Student: The target is the bacterial antirestriction protein YubI, and the binder is a nanobody.

Target sequence: MYHARQTMLNVEESDRLSFLPDLFGNDFLAGEMQVYALAEKHITDYCGGFWHFIRIPEGGGYMMPDGDRFHLTNPDNWFDRSVSADAAGVIITALAINRRIWLHHERGDAALIRHLMLRESQLWNFIDSHDECAAIYAALD

Starting nanobody: QVQLVESGGGLVQPGRSLRLSCAASGYDVKYRWNAWYRQAPGKQRELVASIKGRSRKDYADSVKGRFTISRDNGKNTVYLQMNSLKPEDTAVYYCNVGYGLYWGQGTQVTVSS

Folding the sequences together gives this model.
């Protein structure tokens, strides 16, 4: 069982100011709002609350809702399962990054699209080693 | 520097098959959205097939059941297998990666009736 990277890497208060621009680039305010909108849409028991910012050692990161477990649904692929807060955060962040890429592809901001593609790749590589990778892949498929 | 090299086009009879290849360099195709588009004379470019994530594939209605998109991560190459070709499949086929950022130069597919 390889869960060696489940060490909580919550950022300090001062580092929280840099996390979102590091993750979403210049699009970070819209990126953050996209995460909350997707959480509202896909987490059936979501009631708001604090979000942790989790850095991935190889680069990038994800936002994670405070809590233990969450019930996620995705009608597009019939996903309907409870997952850990960590897995929920990975799923919602991956959906947000992808949504932001598509919203910008017609506008031709190549630098932002390249940045978001890098963060997408870093997150997907992290998913490969996640204990809940099967559920995460099913939610994102 | 991203380069896309398309190959596999040609002239074929209706009902035959072709396999298009798009070999990418300077861009990693793994998990990312990759697509094939086509453009027939006098028509707008249209999405034919796309692949993303681990296994998510989407197809235009006109090619469902006949065309298959696939990816070989080791060769960094995206494929389009085109079976049961029809004259209306005649077009220039373009590889698209990077969510619209990078396009191949196109490969001609002609299905003669």
């Amino acid at each position: 069982m390889y869960h060696a990277r489940q060490t909580m890497l919550n950022v300090e208060e001062s580092d929280r100011l840099s996390f979102l621009p590091d993750l979403f680039g210049n699009d970070f305010l819209a990126g953050e709002m996209q995460v909350y909108a997707l959480a509202e849409k896909h987490i059936t028991d979501y009631c708001g609350g604090f979000w942790h910012f989790i850095r991935i050692p190889e680069g990038g990161g994800y936002m994670m809702p405070d809590g233990d477990r969450f019930h996620l649904t995705n009608p597009d692929n019939w996903f309907d399962r409870s997952v850990s807060a960590d897995a929920a955060g990975v799923i919602i962040t991956a959906l947000a990054i992808n949504r932001r890429i598509w919203l910008h592809h017609e506008r031709g901001d190549a630098a932002l699209i390249r940045h978001l593609m890098l963060r997408e790749s870093q997150l997907w590589n992290f998913i490969d080693s996640h204990d809940e990778c099967a559920a995460i892949y099913a939610a994102l498929d | 520097q991203v380069q896309l090299v398309e190959s596999g086009g040609g002239l074929v009879q209706p009902g035959r098959s072709l396999r298009l290849s798009c070999a990418a360099s300077g861009y990693d195709v793994k998990y990312r959205w990759n697509a094939w588009y086509r453009q027939a004379p006098g028509k707008q470019r249209e999405l034919v097939a796309s692949i993303k994530g681990r296994s998510r594939k989407d197809y235009a209605d006109s090619v469902k059941g006949r065309f298959t998109i696939s990816r070989d991560n080791g060769k960094n190459t995206v494929y389009l297998q085109m079976n049961s070709l029809k004259p209306e499949d005649t077009a220039v086929y373009y590889c698209n990666v990077g969510y619209g950022l990078y396009w191949g130069q196109g490969t001609q597919v002609t299905v003669s009736s």

Tutor: Every structure and binding outcome here is a computed prediction, with no experiment behind it.

Student: The first candidate is Tyr31→His, numbering sequentially along each chain rather than by an antibody scheme. True or false: it would outperform the starting design in binding the target.

Tutor: False, the two are predicted to roughly tie. The binder's Tyr31, in CDR1, rests against the target's Trp124 and hydrogen bonds to its Asp128. Histidine keeps the Trp124 contact and adds one with target Tyr137, but loses the hydrogen bond. Nearby, binder Arg54 gains a backbone hydrogen bond with target Asp141, while binder Arg56 loses touch with that aspartate. The gains and losses plausibly cancel. The starting design remains our baseline, the design to beat.

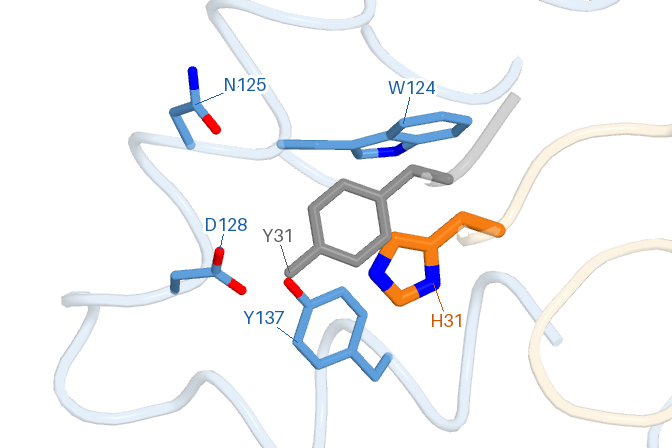
Tyr31→His beside target Trp124, Asn125, Asp128 and Tyr137, with the old side chain in gray, the new one in orange and the target's residues in blue. These views use one predicted model apiece and draw its polar contacts as dashes; some don't hold up in repeat predictions, and the text doesn't count them.

Student: Tighter or looser binding after Arg54→Trp?

Tutor: Looser, by the prediction. The binder's Arg54, in CDR2, lies against target Tyr137. With tryptophan there, the nanobody has no reliable modelled placement, so there are no new contacts to read. A flexible, positive side chain may suit this spot near the target's acidic Asp141 better than a bulky neutral ring. Arginine stays.

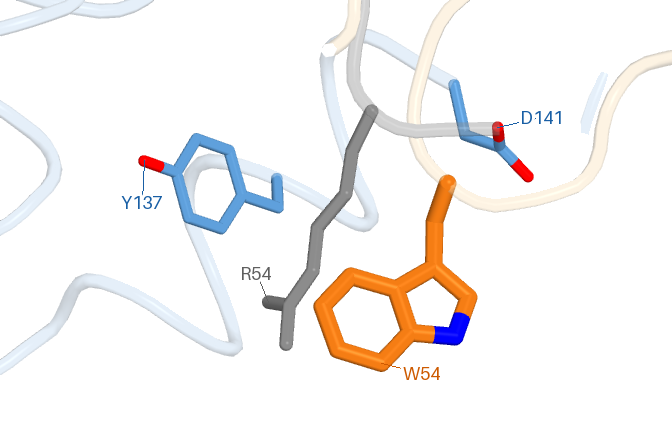
Arg54→Trp with target Tyr137 and Asp141.

Student: Predict the direction in which Trp33→Tyr shifts affinity.

Tutor: Downward; predicted affinity drops. The binder's Trp33, in CDR1, sits against the target's Trp102, and the tyrosine version cannot be placed with confidence. Tyrosine is aromatic too, but smaller and more polar, so I infer that this contact needs the broad face of tryptophan. The baseline is unchanged.

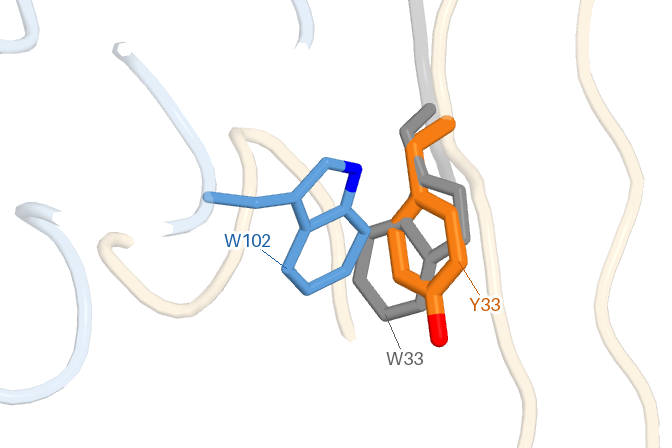
Trp33→Tyr next to target Trp102.

Student: Is it true that Arg54→Phe would leave binding unaffected?

Tutor: No, binding is expected to drop. In principle phenylalanine could stack on target Tyr137, where the arginine rests, but no dependable binding arrangement emerges. Two aromatics of different sizes now fall short here, which suggests that losing arginine matters more than the bulk of tryptophan. This substitution is set aside.

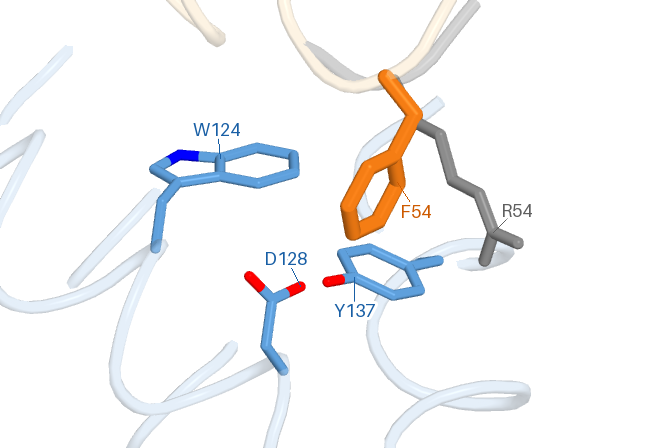
Arg54→Phe, laid onto the earlier design's pose, with target Trp124, Asp128 and Tyr137.

Student: Explain how Ser55→Arg changes binding.

Tutor: It boosts predicted binding. The contacts don't explain why: the binder's Ser55, in CDR2, hydrogen bonds to target Asp141, whereas arginine only grazes that residue. Extra positive charge near an aspartate might help, since opposite charges attract without close contact, but that is an inference. Arg55 joins the baseline.

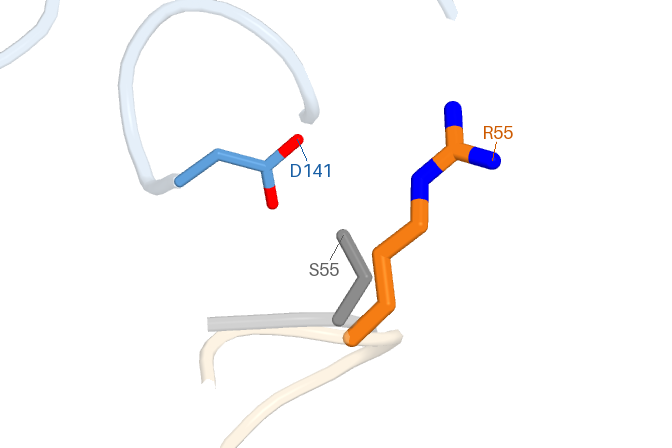
Ser55→Arg beside target Asp141.

Student: Up, down, or flat: how does Lys52→Tyr affect binding?

Tutor: Up, in the prediction. In the baseline, the binder's Lys52 in CDR2 touches target Asn98 and forms a salt bridge with target Glu120. Tyrosine gives up the charge pairing, but it fits against both residues and also target Trp124, hydrogen bonding to all three. A ring tipped with a hydroxyl seems well matched to a site that is partly aromatic and partly polar. Tyr52 is carried forward with Arg55.

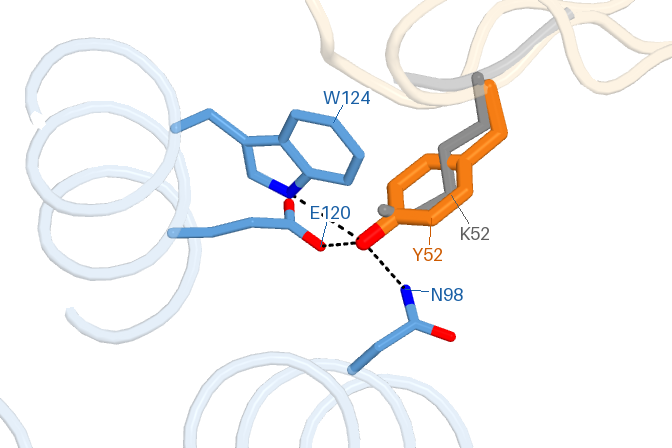
Lys52→Tyr among target Asn98, Glu120 and Trp124.

Student: True or false: Arg32→Gln would outperform this baseline.

Tutor: False, the prediction is about a tie. The binder's Arg32, in CDR1, only brushes the target's Met117, Leu118 and Ser121. Glutamine makes a hydrogen bond to the backbone of that methionine, with no evident benefit. A polar group gives up bonds to water to make such a bond, which may leave little net gain. The baseline keeps Arg32.

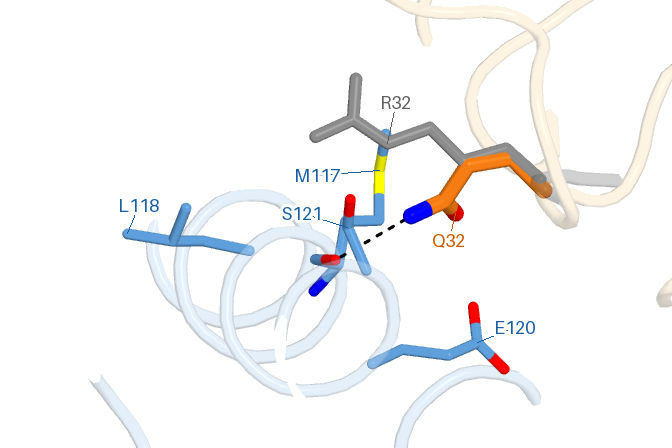
Arg32→Gln with target Met117, Leu118, Glu120 and Ser121.

Student: Tighter or looser after Tyr31→His + Arg56→Lys?

Tutor: Tighter, as modelled. The binder's Tyr31 lies against the target's Trp124, Asn125 and Asp128, hydrogen bonding to the last. Histidine covers less, but retains the Trp124 contact and, this time, the bond to Asp128. In CDR2, binder Arg56 has no consistent partner, whereas lysine settles against target Asp141. Meanwhile binder Tyr52 loses its hydrogen bond to target Asn98.

It is tempting to credit the lysine, since histidine alone makes little difference in the starting design. But the surrounding sequence has changed, so neither substitution can be singled out. Both enter the baseline.

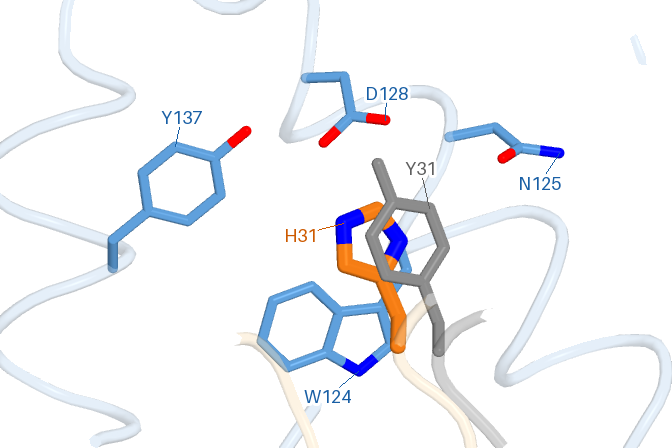
Tyr31→His with target Trp124, Asn125, Asp128 and Tyr137.

Student: Which way does Arg32→Gln + Lys56→Arg shift affinity?

Tutor: Neither way; predicted affinity is about unchanged. Binder Arg32 skims the target's Met117 and Ser121, and glutamine touches those and target Glu120 just as lightly. At binder position 56, arginine now contacts target Asp141 as lysine does, and binder Tyr52 regains its bond to target Asn98. Both positions appear tolerant of these swaps, another reason for caution about crediting lysine. The baseline retains Arg32 and Lys56.

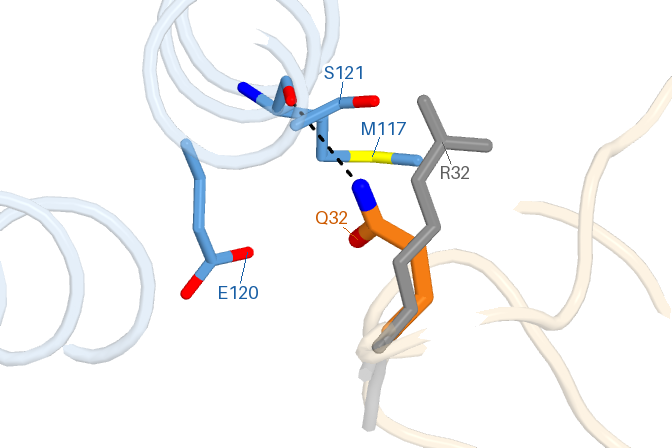
Arg32→Gln near target Met117, Glu120 and Ser121.

Student: Is it true that Gly53→Tyr would leave binding unaffected?

Tutor: No, predicted binding falls sharply. The binder's Gly53, in CDR2, scarcely reaches target Trp124. Tyrosine presses against the target's Trp124, Tyr137 and Leu140, while binder Lys56 loses contact with target Asp141. The added packing looks attractive, but glycine allows tight approaches and backbone shapes that other residues find difficult, so the ring may crowd the interface or distort the loop. Glycine stays.

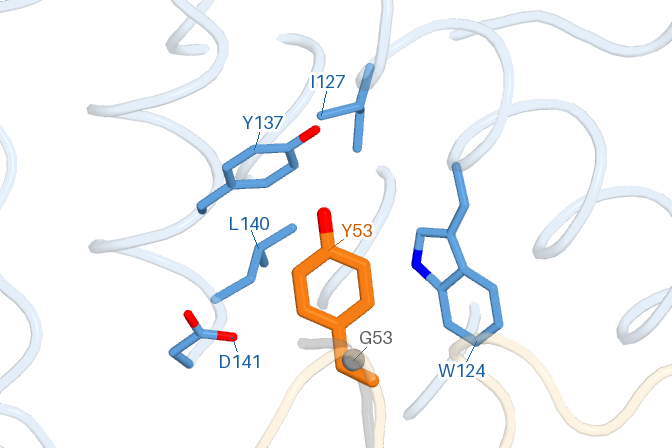
Gly53→Tyr with target Trp124, Ile127, Tyr137, Leu140 and Asp141.

Student: How does Gly98→Tyr change binding?

Tutor: It erodes predicted binding severely. The binder's Gly98, in CDR3, makes glancing contact with the target's Ile113 and Met117, and tyrosine leans on that methionine. Those contacts don't account for so large a loss. One possibility is that the bulk disturbs the neighboring binder Tyr99, which in the baseline hydrogen bonds to the target's Asn98 and Glu120 and nestles against its Ile101, Trp102 and Met117. This glycine is kept too.

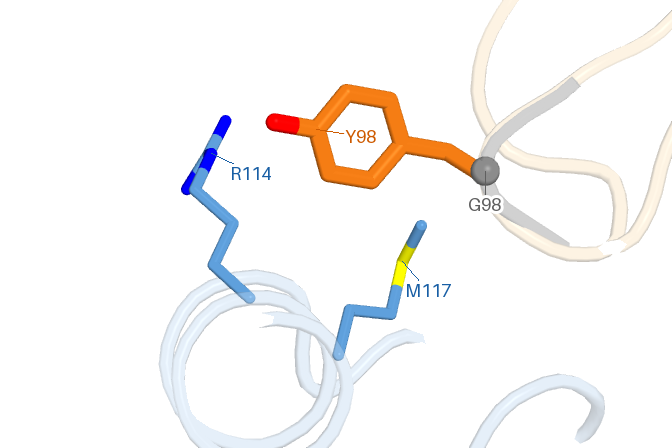
Gly98→Tyr beside target Arg114 and Met117.

Student: Up, down, or flat for His31→Lys + Arg54→Lys?

Tutor: Down, according to the prediction. At binder position 31, lysine keeps the contact with target Trp124, replaces the hydrogen bond to target Asp128 with a salt bridge, and hydrogen bonds to target Tyr137. However, binder Lys30 loses its own salt bridge to that same aspartate. At position 54, lysine still touches target Tyr137 but lacks the salt bridge to target Asp141 that arginine makes in the current baseline. Binder Tyr52 recovers its bond to target Asn98.

The lost charge pairs may outweigh the gains, though neither substitution can be blamed alone. Neither is adopted.

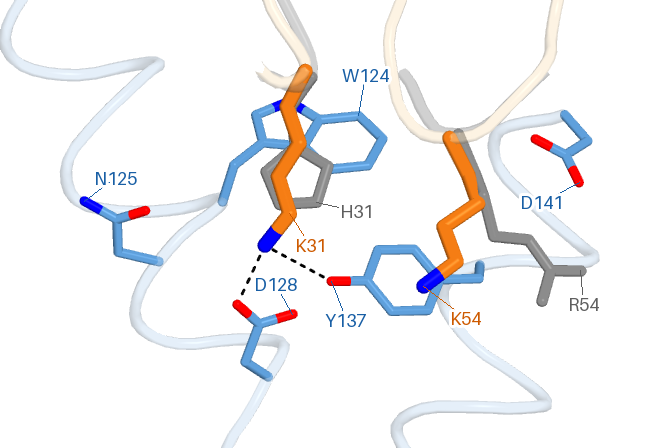
His31→Lys + Arg54→Lys with target Trp124, Asn125, Asp128, Tyr137 and Asp141.

Student: True or false: Leu101→Trp would outperform the baseline.

Tutor: False, it is predicted to underperform. The binder's Leu101, in CDR3, sits on a nonpolar patch formed by the target's Ala110 and Ile113. Tryptophan meets the same residues, so the contacts offer no clear cause. Perhaps leucine already covers this small patch, and a large rigid ring fits less comfortably. Leucine remains.

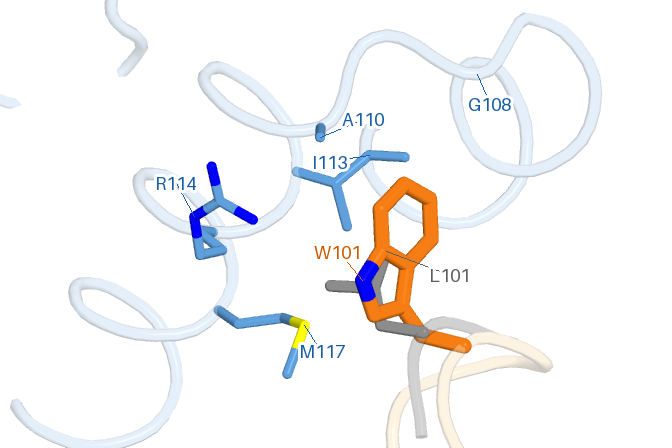
Leu101→Trp with target Gly108, Ala110, Ile113, Arg114 and Met117.

Student: Tighter or looser after Tyr52→Ser?

Tutor: Far looser, by the prediction. In the baseline, binder Tyr52 fits against the target's Asn98, Glu120 and Trp124 and hydrogen bonds to the latter two. The serine version yields no trustworthy arrangement of the complex. Serine has a hydroxyl but neither the reach nor the ring. Since lysine, which has the reach, also trails tyrosine, the site probably favors an aromatic surface and a well-placed polar tip together. Tyrosine is retained.

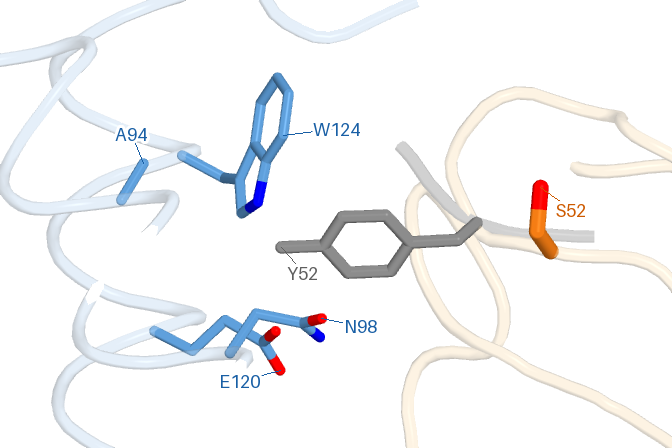
Tyr52→Ser with target Ala94, Asn98, Glu120 and Trp124.

Student: Predict the direction in which Tyr27→Lys shifts affinity.

Tutor: Downward; predicted affinity drops steeply. The binder's Tyr27, in CDR1, lies against target Met117, and with lysine the nanobody's position on the target becomes uncertain. Methionine generally pairs well with aromatic rings, so a flexible, charged side chain is presumably a poor replacement. The baseline keeps Tyr27.

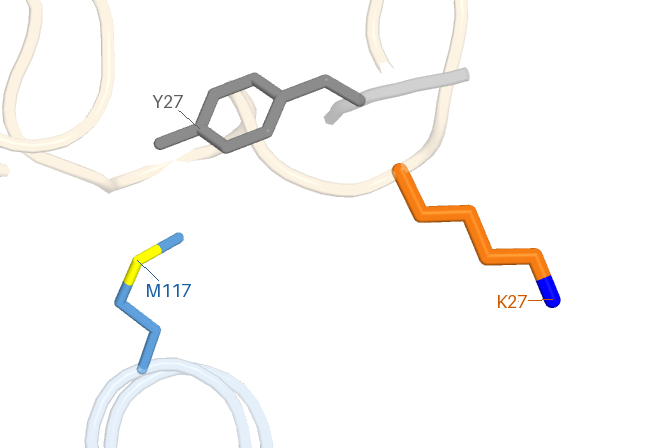
Tyr27→Lys, laid onto the earlier design's pose, beside target Met117.

Student: Which design comes out best overall?

Tutor: The one carrying Tyr31→His + Lys52→Tyr + Ser55→Arg + Arg56→Lys. It is predicted to bind far better than the starting nanobody, and its interface is modelled with confidence.

Final nanobody: QVQLVESGGGLVQPGRSLRLSCAASGYDVKHRWNAWYRQAPGKQRELVASIYGRRKKDYADSVKGRFTISRDNGKNTVYLQMNSLKPEDTAVYYCNVGYGLYWGQGTQVTVSS

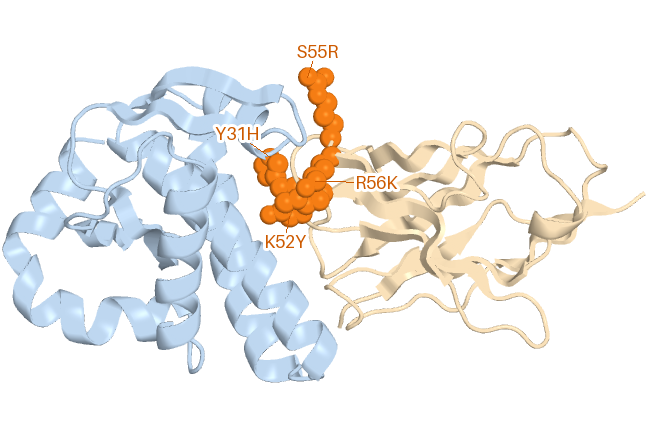
The whole final complex, with the target in pale blue, the binder in pale orange and the side chains that differ from the start as orange spheres.

Student: So what does this target want from a binder?

Tutor: The predictions favor aromatic side chains against its helices and positive charges near its Asp128 and Asp141. The binder's Tyr52 and Tyr99 combine packing with hydrogen bonds around the target's Asn98 and Glu120. Binder Trp33 covers target Trp102, binder Tyr27 covers target Met117, and the moderately sized binder Leu101 suits target Ala110 and Ile113. At binder position 31, histidine or tyrosine can touch target Trp124 while bonding to target Asp128.

Among the charges in the final design, binder Lys30 pairs with target Asp128. The binder's Arg54 and Arg55 both form salt bridges with target Asp141, with binder Lys56 alongside. Binder positions 32 and 56 seem to have some latitude among long polar residues.

The predictions argue against replacing the binder's rings at 27, 33 and 52 with smaller or charged side chains, trading Arg54 for an aromatic, or putting large rings at Gly53, Gly98 or Leu101. Here, a side chain that touches more of the target can still lower predicted binding.